# Reading a minibinder interface on a TcpQ domain-containing protein

The binder covers a group of strands on the target, the loops adjoining them and part of a nearby helix, a surface that mixes nonpolar side chains with lysines and arginines. The target is a TcpQ domain-containing protein from an uncultured Ruegeria species, and the binder is a 66-residue minibinder.

Target sequence: MPVWTARPGEYVTDVVKRWSKSAGYTYKQVGVDEWEVTVPIAIRGSFKDALKELVIGFEGSGHPLPISIYANKVVRIGRPI

Starting binder: MIQTVTDADDKEYEYDPDELELARNKYGFPYLRGPLPDDMIIEIEPDGTVYLVEASDYPNNSLLLN

Here is the predicted structure of the unmutated complex.
Amino acid sequence: MPVWTARPGEYVTDVVKRWSKSAGYTYKQVGVDEWEVTVPIAIRGSFKDALKELVIGFEGSGHPLPISIYANKVVRIGRPI
Amino acid sequence: MIQTVTDADDKEYEYDPDELELARNKYGFPYLRGPLPDDMIIEIEPDGTVYLVEASDYPNNSLLLN
């Protein structure tokens, strides 16, 4: 199973963009705040599992991270359609 | 003109952008939307980005809880 990593100091949008590219997804960003990852991240699982864990972690820190996954391999981060 | 979009399972869907409904989201931004076979929904933003979503998966395709 793949492992999804991030290091402290990376912006979360850059992390999601990099993970999306690795998973073969098109990345779309619309009006999302730039938050830095503050602790090392290593998530084992599917791309969707990794994104879910990331969203849960940021929500728990008071930083909503709106991510939507679409059936044509598009990931949208930020303002909903 | 008829165009195509492919889902993650390599299934192709045909659509005609000229036949899609012009809609606005809750923020007032315009987009095109319409139904496709197999209970799929197509949405297209002004910049041309195409989104497919299964009607049964909406809104759960959003990972943000609440």

Every structure and outcome here reflects a computer model's view of the interface, and none is a laboratory measurement. Each step makes replacements in the parent, the best design so far, and is judged against it. Replacements always belong to the binder.

## 1. E45R and N61Q

In the starting design, the binder's E45 forms a salt bridge with target R76, while its loop residue N61 hydrogen-bonds to the backbone of target I69. The predicted outcome is a large loss of affinity.

The model cannot place this variant reliably. Arginine at 45 would face another positive charge, a plausible cause, but the longer glutamine at 61 may also contribute.

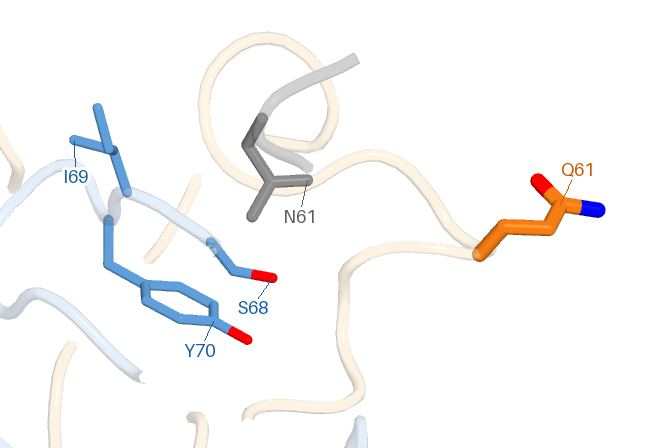
N61Q laid onto the parent's pose near S68, I69 and Y70, with the old side chain gray, the new one orange and target residues blue. These views use one predicted model apiece and draw its polar contacts as dashes; some don't hold up in repeat predictions, and the text doesn't count them.

## 2. L52Y and L65H

Binder L52, on a strand, rests against target A71 and N72 and hydrogen-bonds to both through its backbone. Binder L65 has no lasting target contact. Predicted binding after these replacements is much weaker.

Y52 keeps the hydrogen bonds but no longer nestles against A71, and H65 only grazes target E59. Binder V5 also loses its contact with N72. The ring may crowd this target loop, though the two replacements cannot be separated.

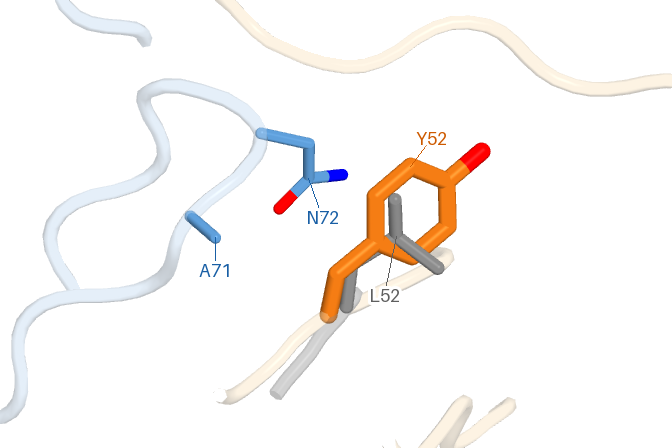
L52Y beside target A71 and N72.

## 3. Y51R

Binder Y51 lies against target Y70, V74, R76 and I81, and hydrogen-bonds to R76. According to the prediction, the Y51R variant binds far worse than the parent.

No dependable arrangement of the complex emerges. A flexible, charged side chain is probably a poor substitute for a flat ring that covers nonpolar surface, especially next to the positive R76.

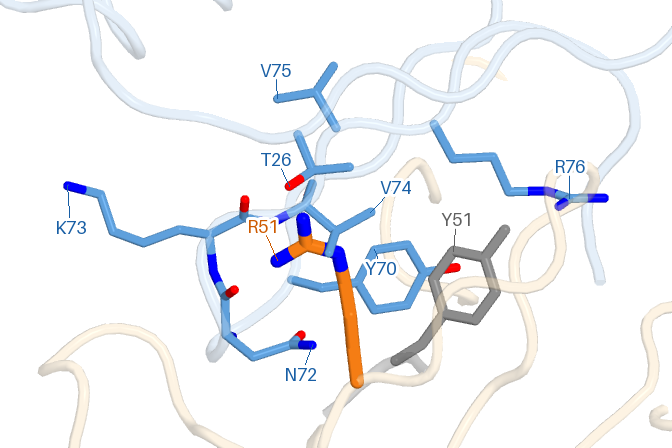
Y51R laid onto the parent's pose, with target residues including Y70, V74 and R76.

## 4. D47S and L52G

The binder's loop residue D47 pairs with target K28 in a salt bridge, and L52 sits against the target's A71 and N72. For this pair, the prediction is a steep drop in affinity.

The binder's position becomes uncertain. Serine gives up the charge, while glycine removes a side chain and tends to loosen a strand, so either could be responsible.

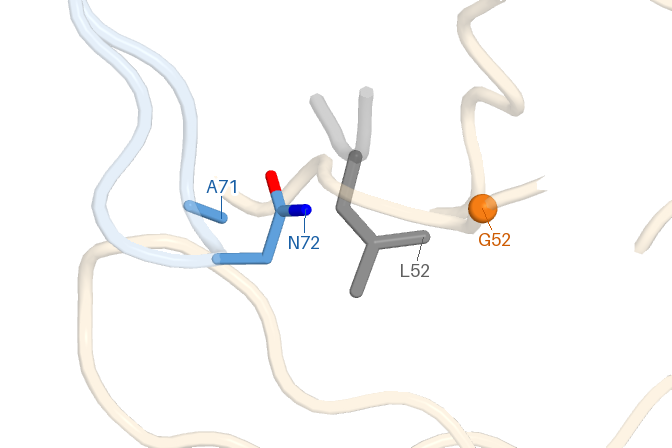
L52G laid onto the parent's pose near target A71 and N72.

## 5. L52F

Here only binder L52 changes, exchanging the leucine beside target A71 and N72 for an aromatic ring. Modelled binding after L52F is much weaker.

F52 retains leucine's contacts, and binder L64 gains one with target E59, but V5 again parts from N72. Because this replacement stands alone, it suggests that a ring at 52 is enough to disturb the fit around the target loop.

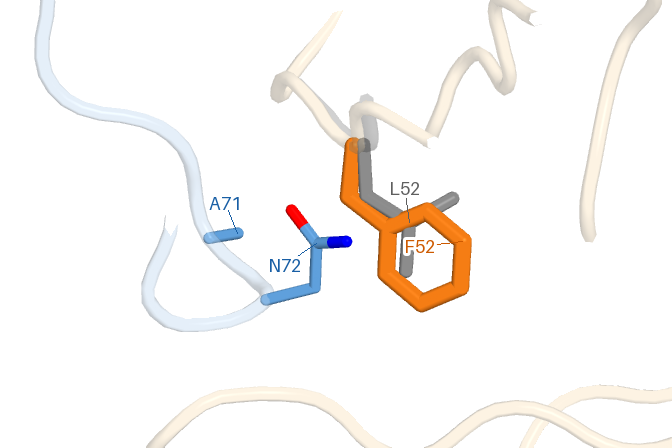
L52F next to target A71 and N72.

## 6. Y31E and Y51W

Both binder tyrosines touch target I81, and Y51 also reaches Y70, V74 and R76. The model expects this variant to bind far less well than the parent.

It finds no trustworthy placement. Glutamate puts a charge beside the nonpolar I81, and tryptophan adds bulk while removing tyrosine's hydroxyl. Their shares of the loss are unknown.

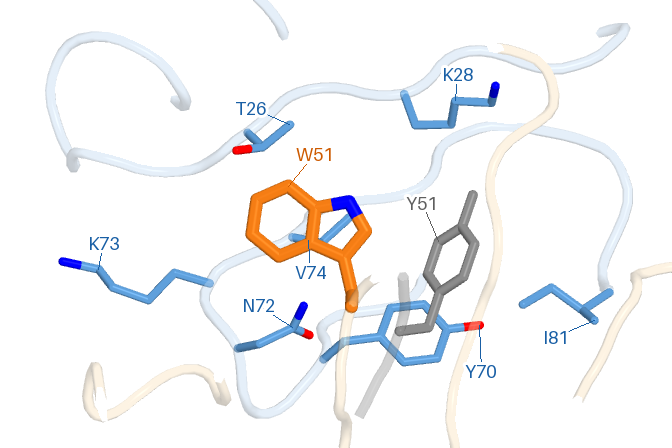
Y51W laid onto the parent's pose, with target residues including Y70, V74 and I81.

## 7. Y31L

Binder Y31, a strand residue that leans on target I81, becomes leucine. The predicted outcome is a gain of affinity, and this variant becomes the parent.

L31 still meets I81. Around it, binder E45 gains contact with I81 as E43 draws back, and farther away binder L64 leaves target P64 and P66. A compact, nonpolar side chain probably fits the isoleucine more comfortably than tyrosine does.

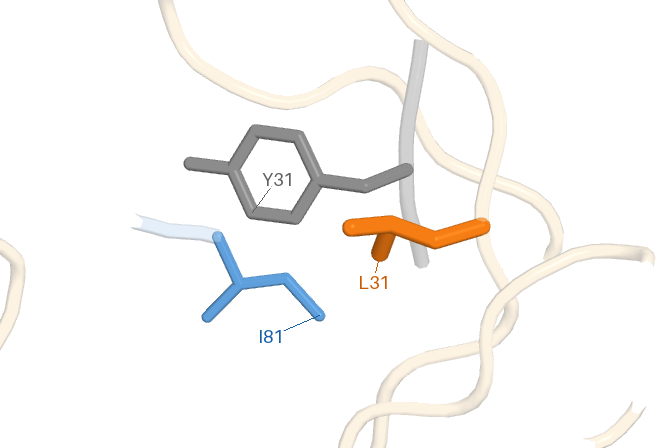
Y31L beside target I81.

## 8. L52I

Binder L52, still against target A71 and N72, becomes its isomer, isoleucine. Computed binding after L52I is weaker.

The same contacts and hydrogen bonds remain, so they do not explain the loss. Isoleucine branches closer to the backbone, which hints that shape matters here as well as size.

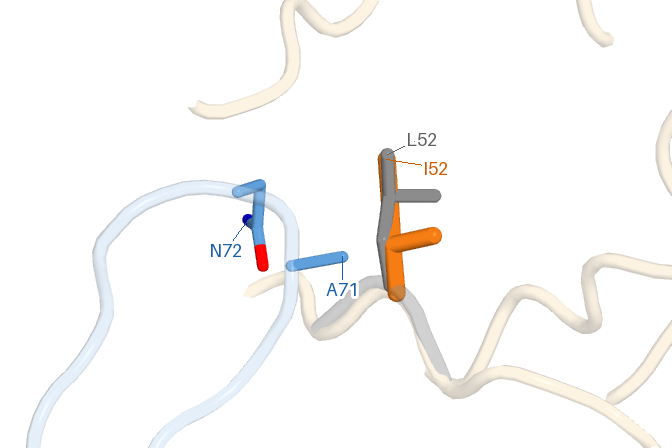
L52I alongside target A71 and N72.

## 9. A8Y and L52W

The binder's loop residue A8 shares a backbone hydrogen bond with target A71 and touches K73, while L52 meets the target's A71 and N72. According to the prediction, the variant binds far worse than the parent.

Y8 adds contacts with target Y70 and A71, and W52 keeps those of leucine. Yet the binder shifts, and its V5 loses N72, as with the other rings at 52. Crowding may outweigh the added contacts, though neither replacement is isolated.

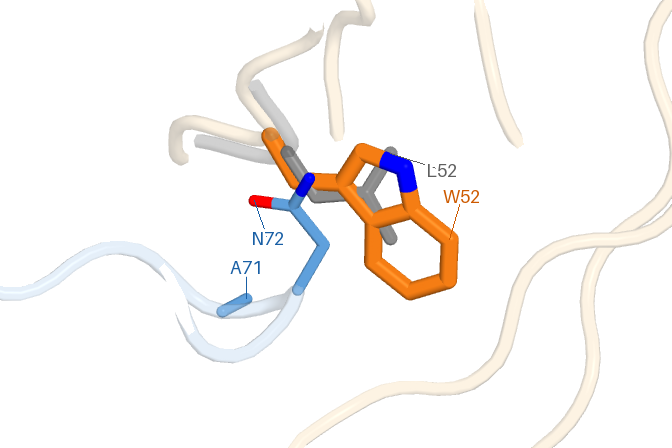
L52W near target A71 and N72.

## 10. F29D and E43L

Binder F29 lies along target R79, and binder E43, on the next strand, only brushes target I81. The prediction for this pair is a gain of affinity, so both join Y31L in the new parent.

D29 forms a salt bridge with R79, and L43 settles against I81. Each now matches its partner, acid with base and nonpolar with nonpolar. That is a likely explanation, but neither can be credited alone.

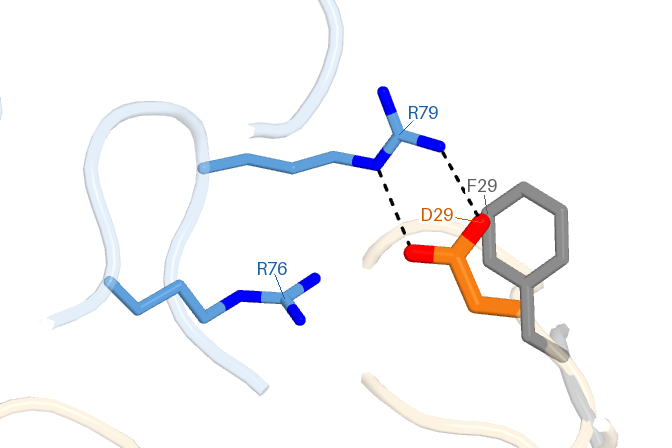
F29D with target R76 and R79.

## 11. Y51D and L64F

Binder Y51 spans target Y70, V74, R76 and I81. In this parent, the binder's tail residue L64 touches target L51, K52, I67 and I69. Predicted binding after the two replacements is much weaker.

D51 reaches only Y70, F64 meets target K52 and V55, and binder L52 slips off A71. Aspartate seems too short and polar to stand in for the ring, although the rearranged tail may add to the loss.

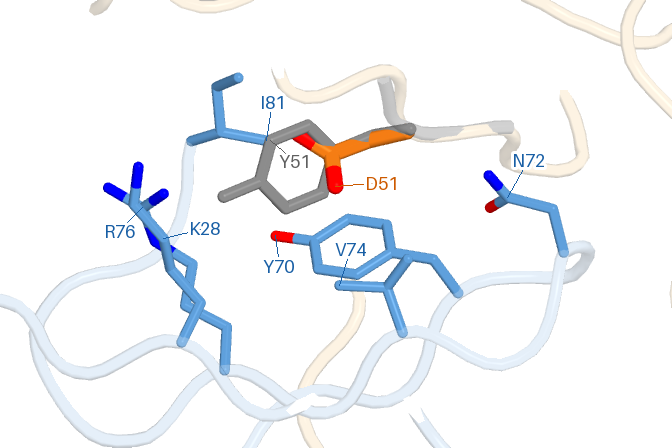
Y51D among target residues including Y70, V74, R76 and I81.

## 12. V5W

V5, on the binder's first strand, touches target N72. The V5W variant is predicted to bind far worse than the parent.

The binder adopts a different pose, in which W5 has no persistent contact with the target. The large ring probably cannot be accommodated where valine sits.

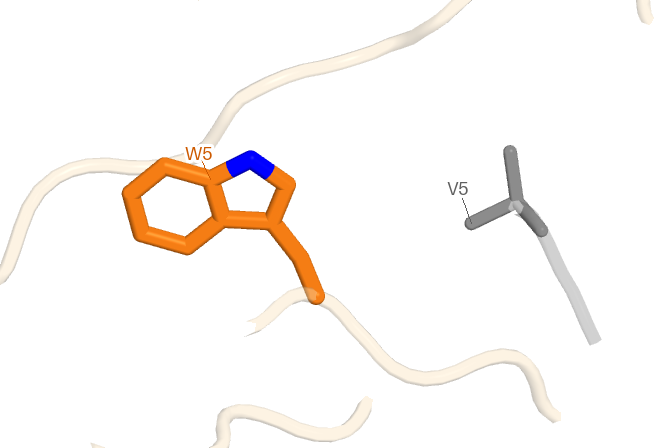
V5W with the parent laid onto the variant's pose and no target residue near enough to draw.

## 13. Y51E

Binder Y51, which covers target Y70, V74 and I81 and hydrogen-bonds to R76, becomes glutamate. The computed outcome is a large loss of affinity.

The model settles on no reliable complex, even though glutamate could in principle pair with R76. Both charges now fare badly as single replacements, suggesting that the position depends on tyrosine's broad, uncharged ring.

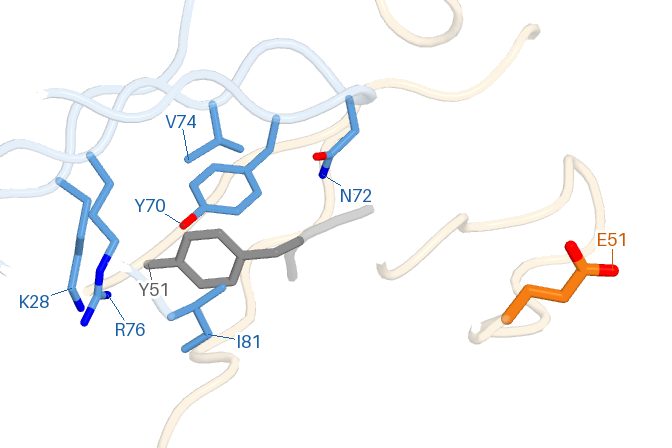
Y51E laid onto the parent's pose, with target residues including Y70, V74, R76 and I81.

## 14. L31E

The binder's L31, in contact with target I81, also becomes glutamate. Binding after L31E is expected to be weaker.

E31 makes only glancing contact with I81. Taken with step 7, this suggests that the position benefits from a compact hydrocarbon surface, which a water-seeking carboxylate cannot supply.

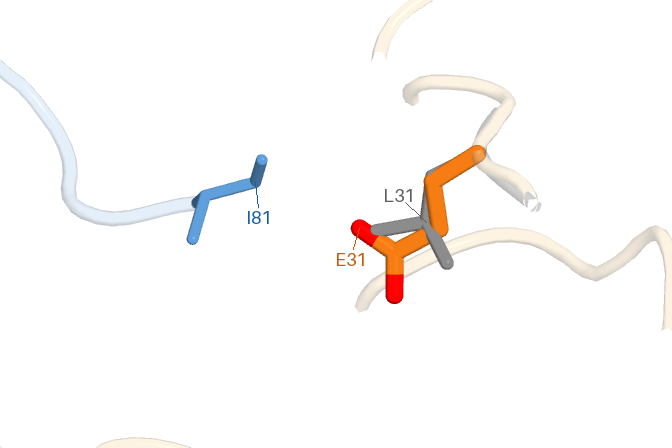
L31E next to target I81.

## 15. N25Y and Y51R

Binder N25 rests on target I81, as does Y51, which also contacts Y70, V74 and R76. According to the prediction, this variant binds far worse than the parent.

Its placement is unresolved. Y51R alone causes a comparable setback in an earlier parent, in step 3, so the result says little about N25Y.

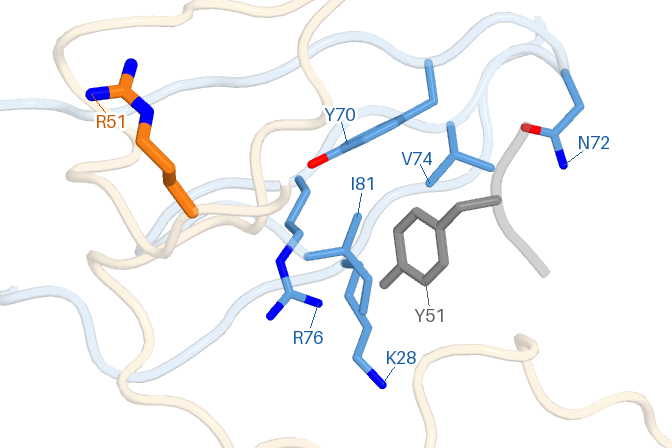
Y51R laid onto the parent's pose near target Y70, V74, R76 and I81.

## 16. V5R and A8I

Binder V5 touches target N72, while binder A8 bonds to the backbone of A71 and rests against K73. The predicted outcome is a sharp fall in affinity.

The model is unsure where the binder sits. Both side chains grow, and arginine brings positive charge toward the target's K73 region. Crowding would agree with steps 9 and 12, but the cause remains open.

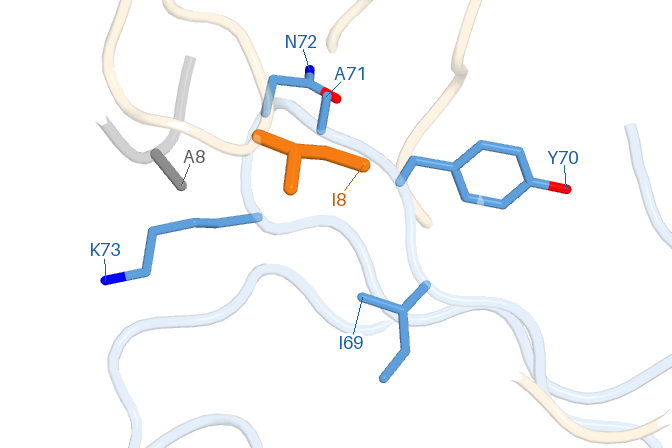
A8I laid onto the parent's pose beside target Y70, A71, N72 and K73.

## 17. D29E and L63K

Binder D29 holds the salt bridge to target R79. Binder L63 lies against the target's helix at the start but has no stable contact in this parent. Modelled binding after these replacements is much weaker.

No convincing pose is found, and the parent's contacts do not readily explain why. Glutamate keeps the charge but changes the reach, while lysine may disturb the tail near the target's own lysines.

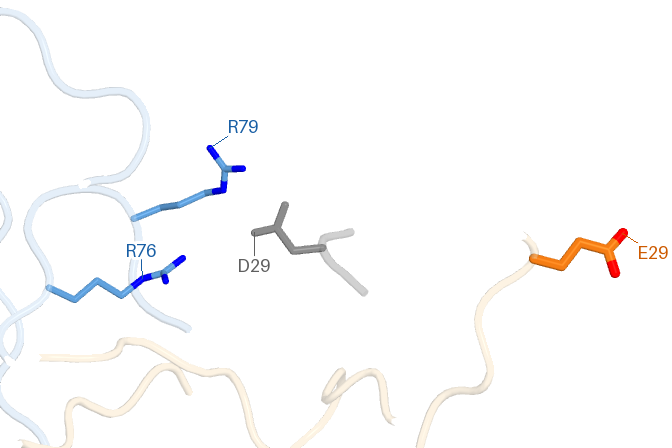
D29E laid onto the parent's pose near target R76 and R79.

## What this target wants from a binder

The best design comes from step 10 and carries F29D, Y31L and E43L. Its interface is modelled with confidence, and it is predicted to bind far better than the start.

Final binder: MIQTVTDADDKEYEYDPDELELARNKYGDPLLRGPLPDDMIILIEPDGTVYLVEASDYPNNSLLLN

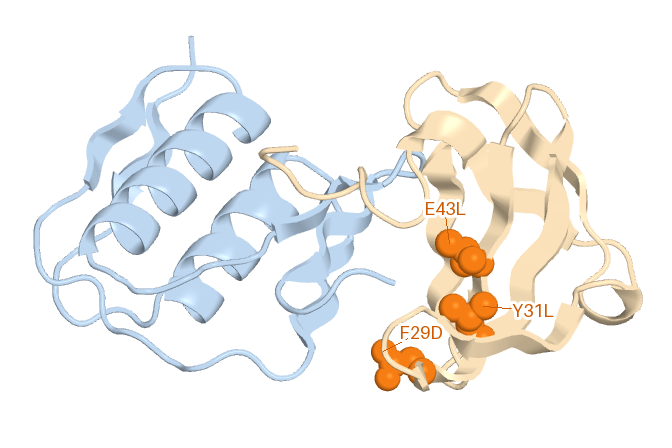
The whole final complex, with the target pale blue, the binder pale orange and side chains that differ from the start as orange spheres.

The predictions favor a binder strand with tyrosine at 51, spanning target Y70, V74, R76 and I81, and leucine at 52, with its backbone bonded to A71 and N72. Small residues at binder positions 5 and 8 appear to suit that same target loop.

Around target I81, they favor compact nonpolar side chains: leucine at 31 and, tested only together with F29D, at 43. The best design meets the target's positive charges with acids, pairing D29 with R79, E45 with K28 and R76, and D47 with K28, although none of these is tested alone. Its L64 covers a nonpolar patch formed by target L51, I67 and I69.

The predictions argue against charge at binder position 51, glutamate at 31, rings or even isoleucine at 52, and bulk at 5.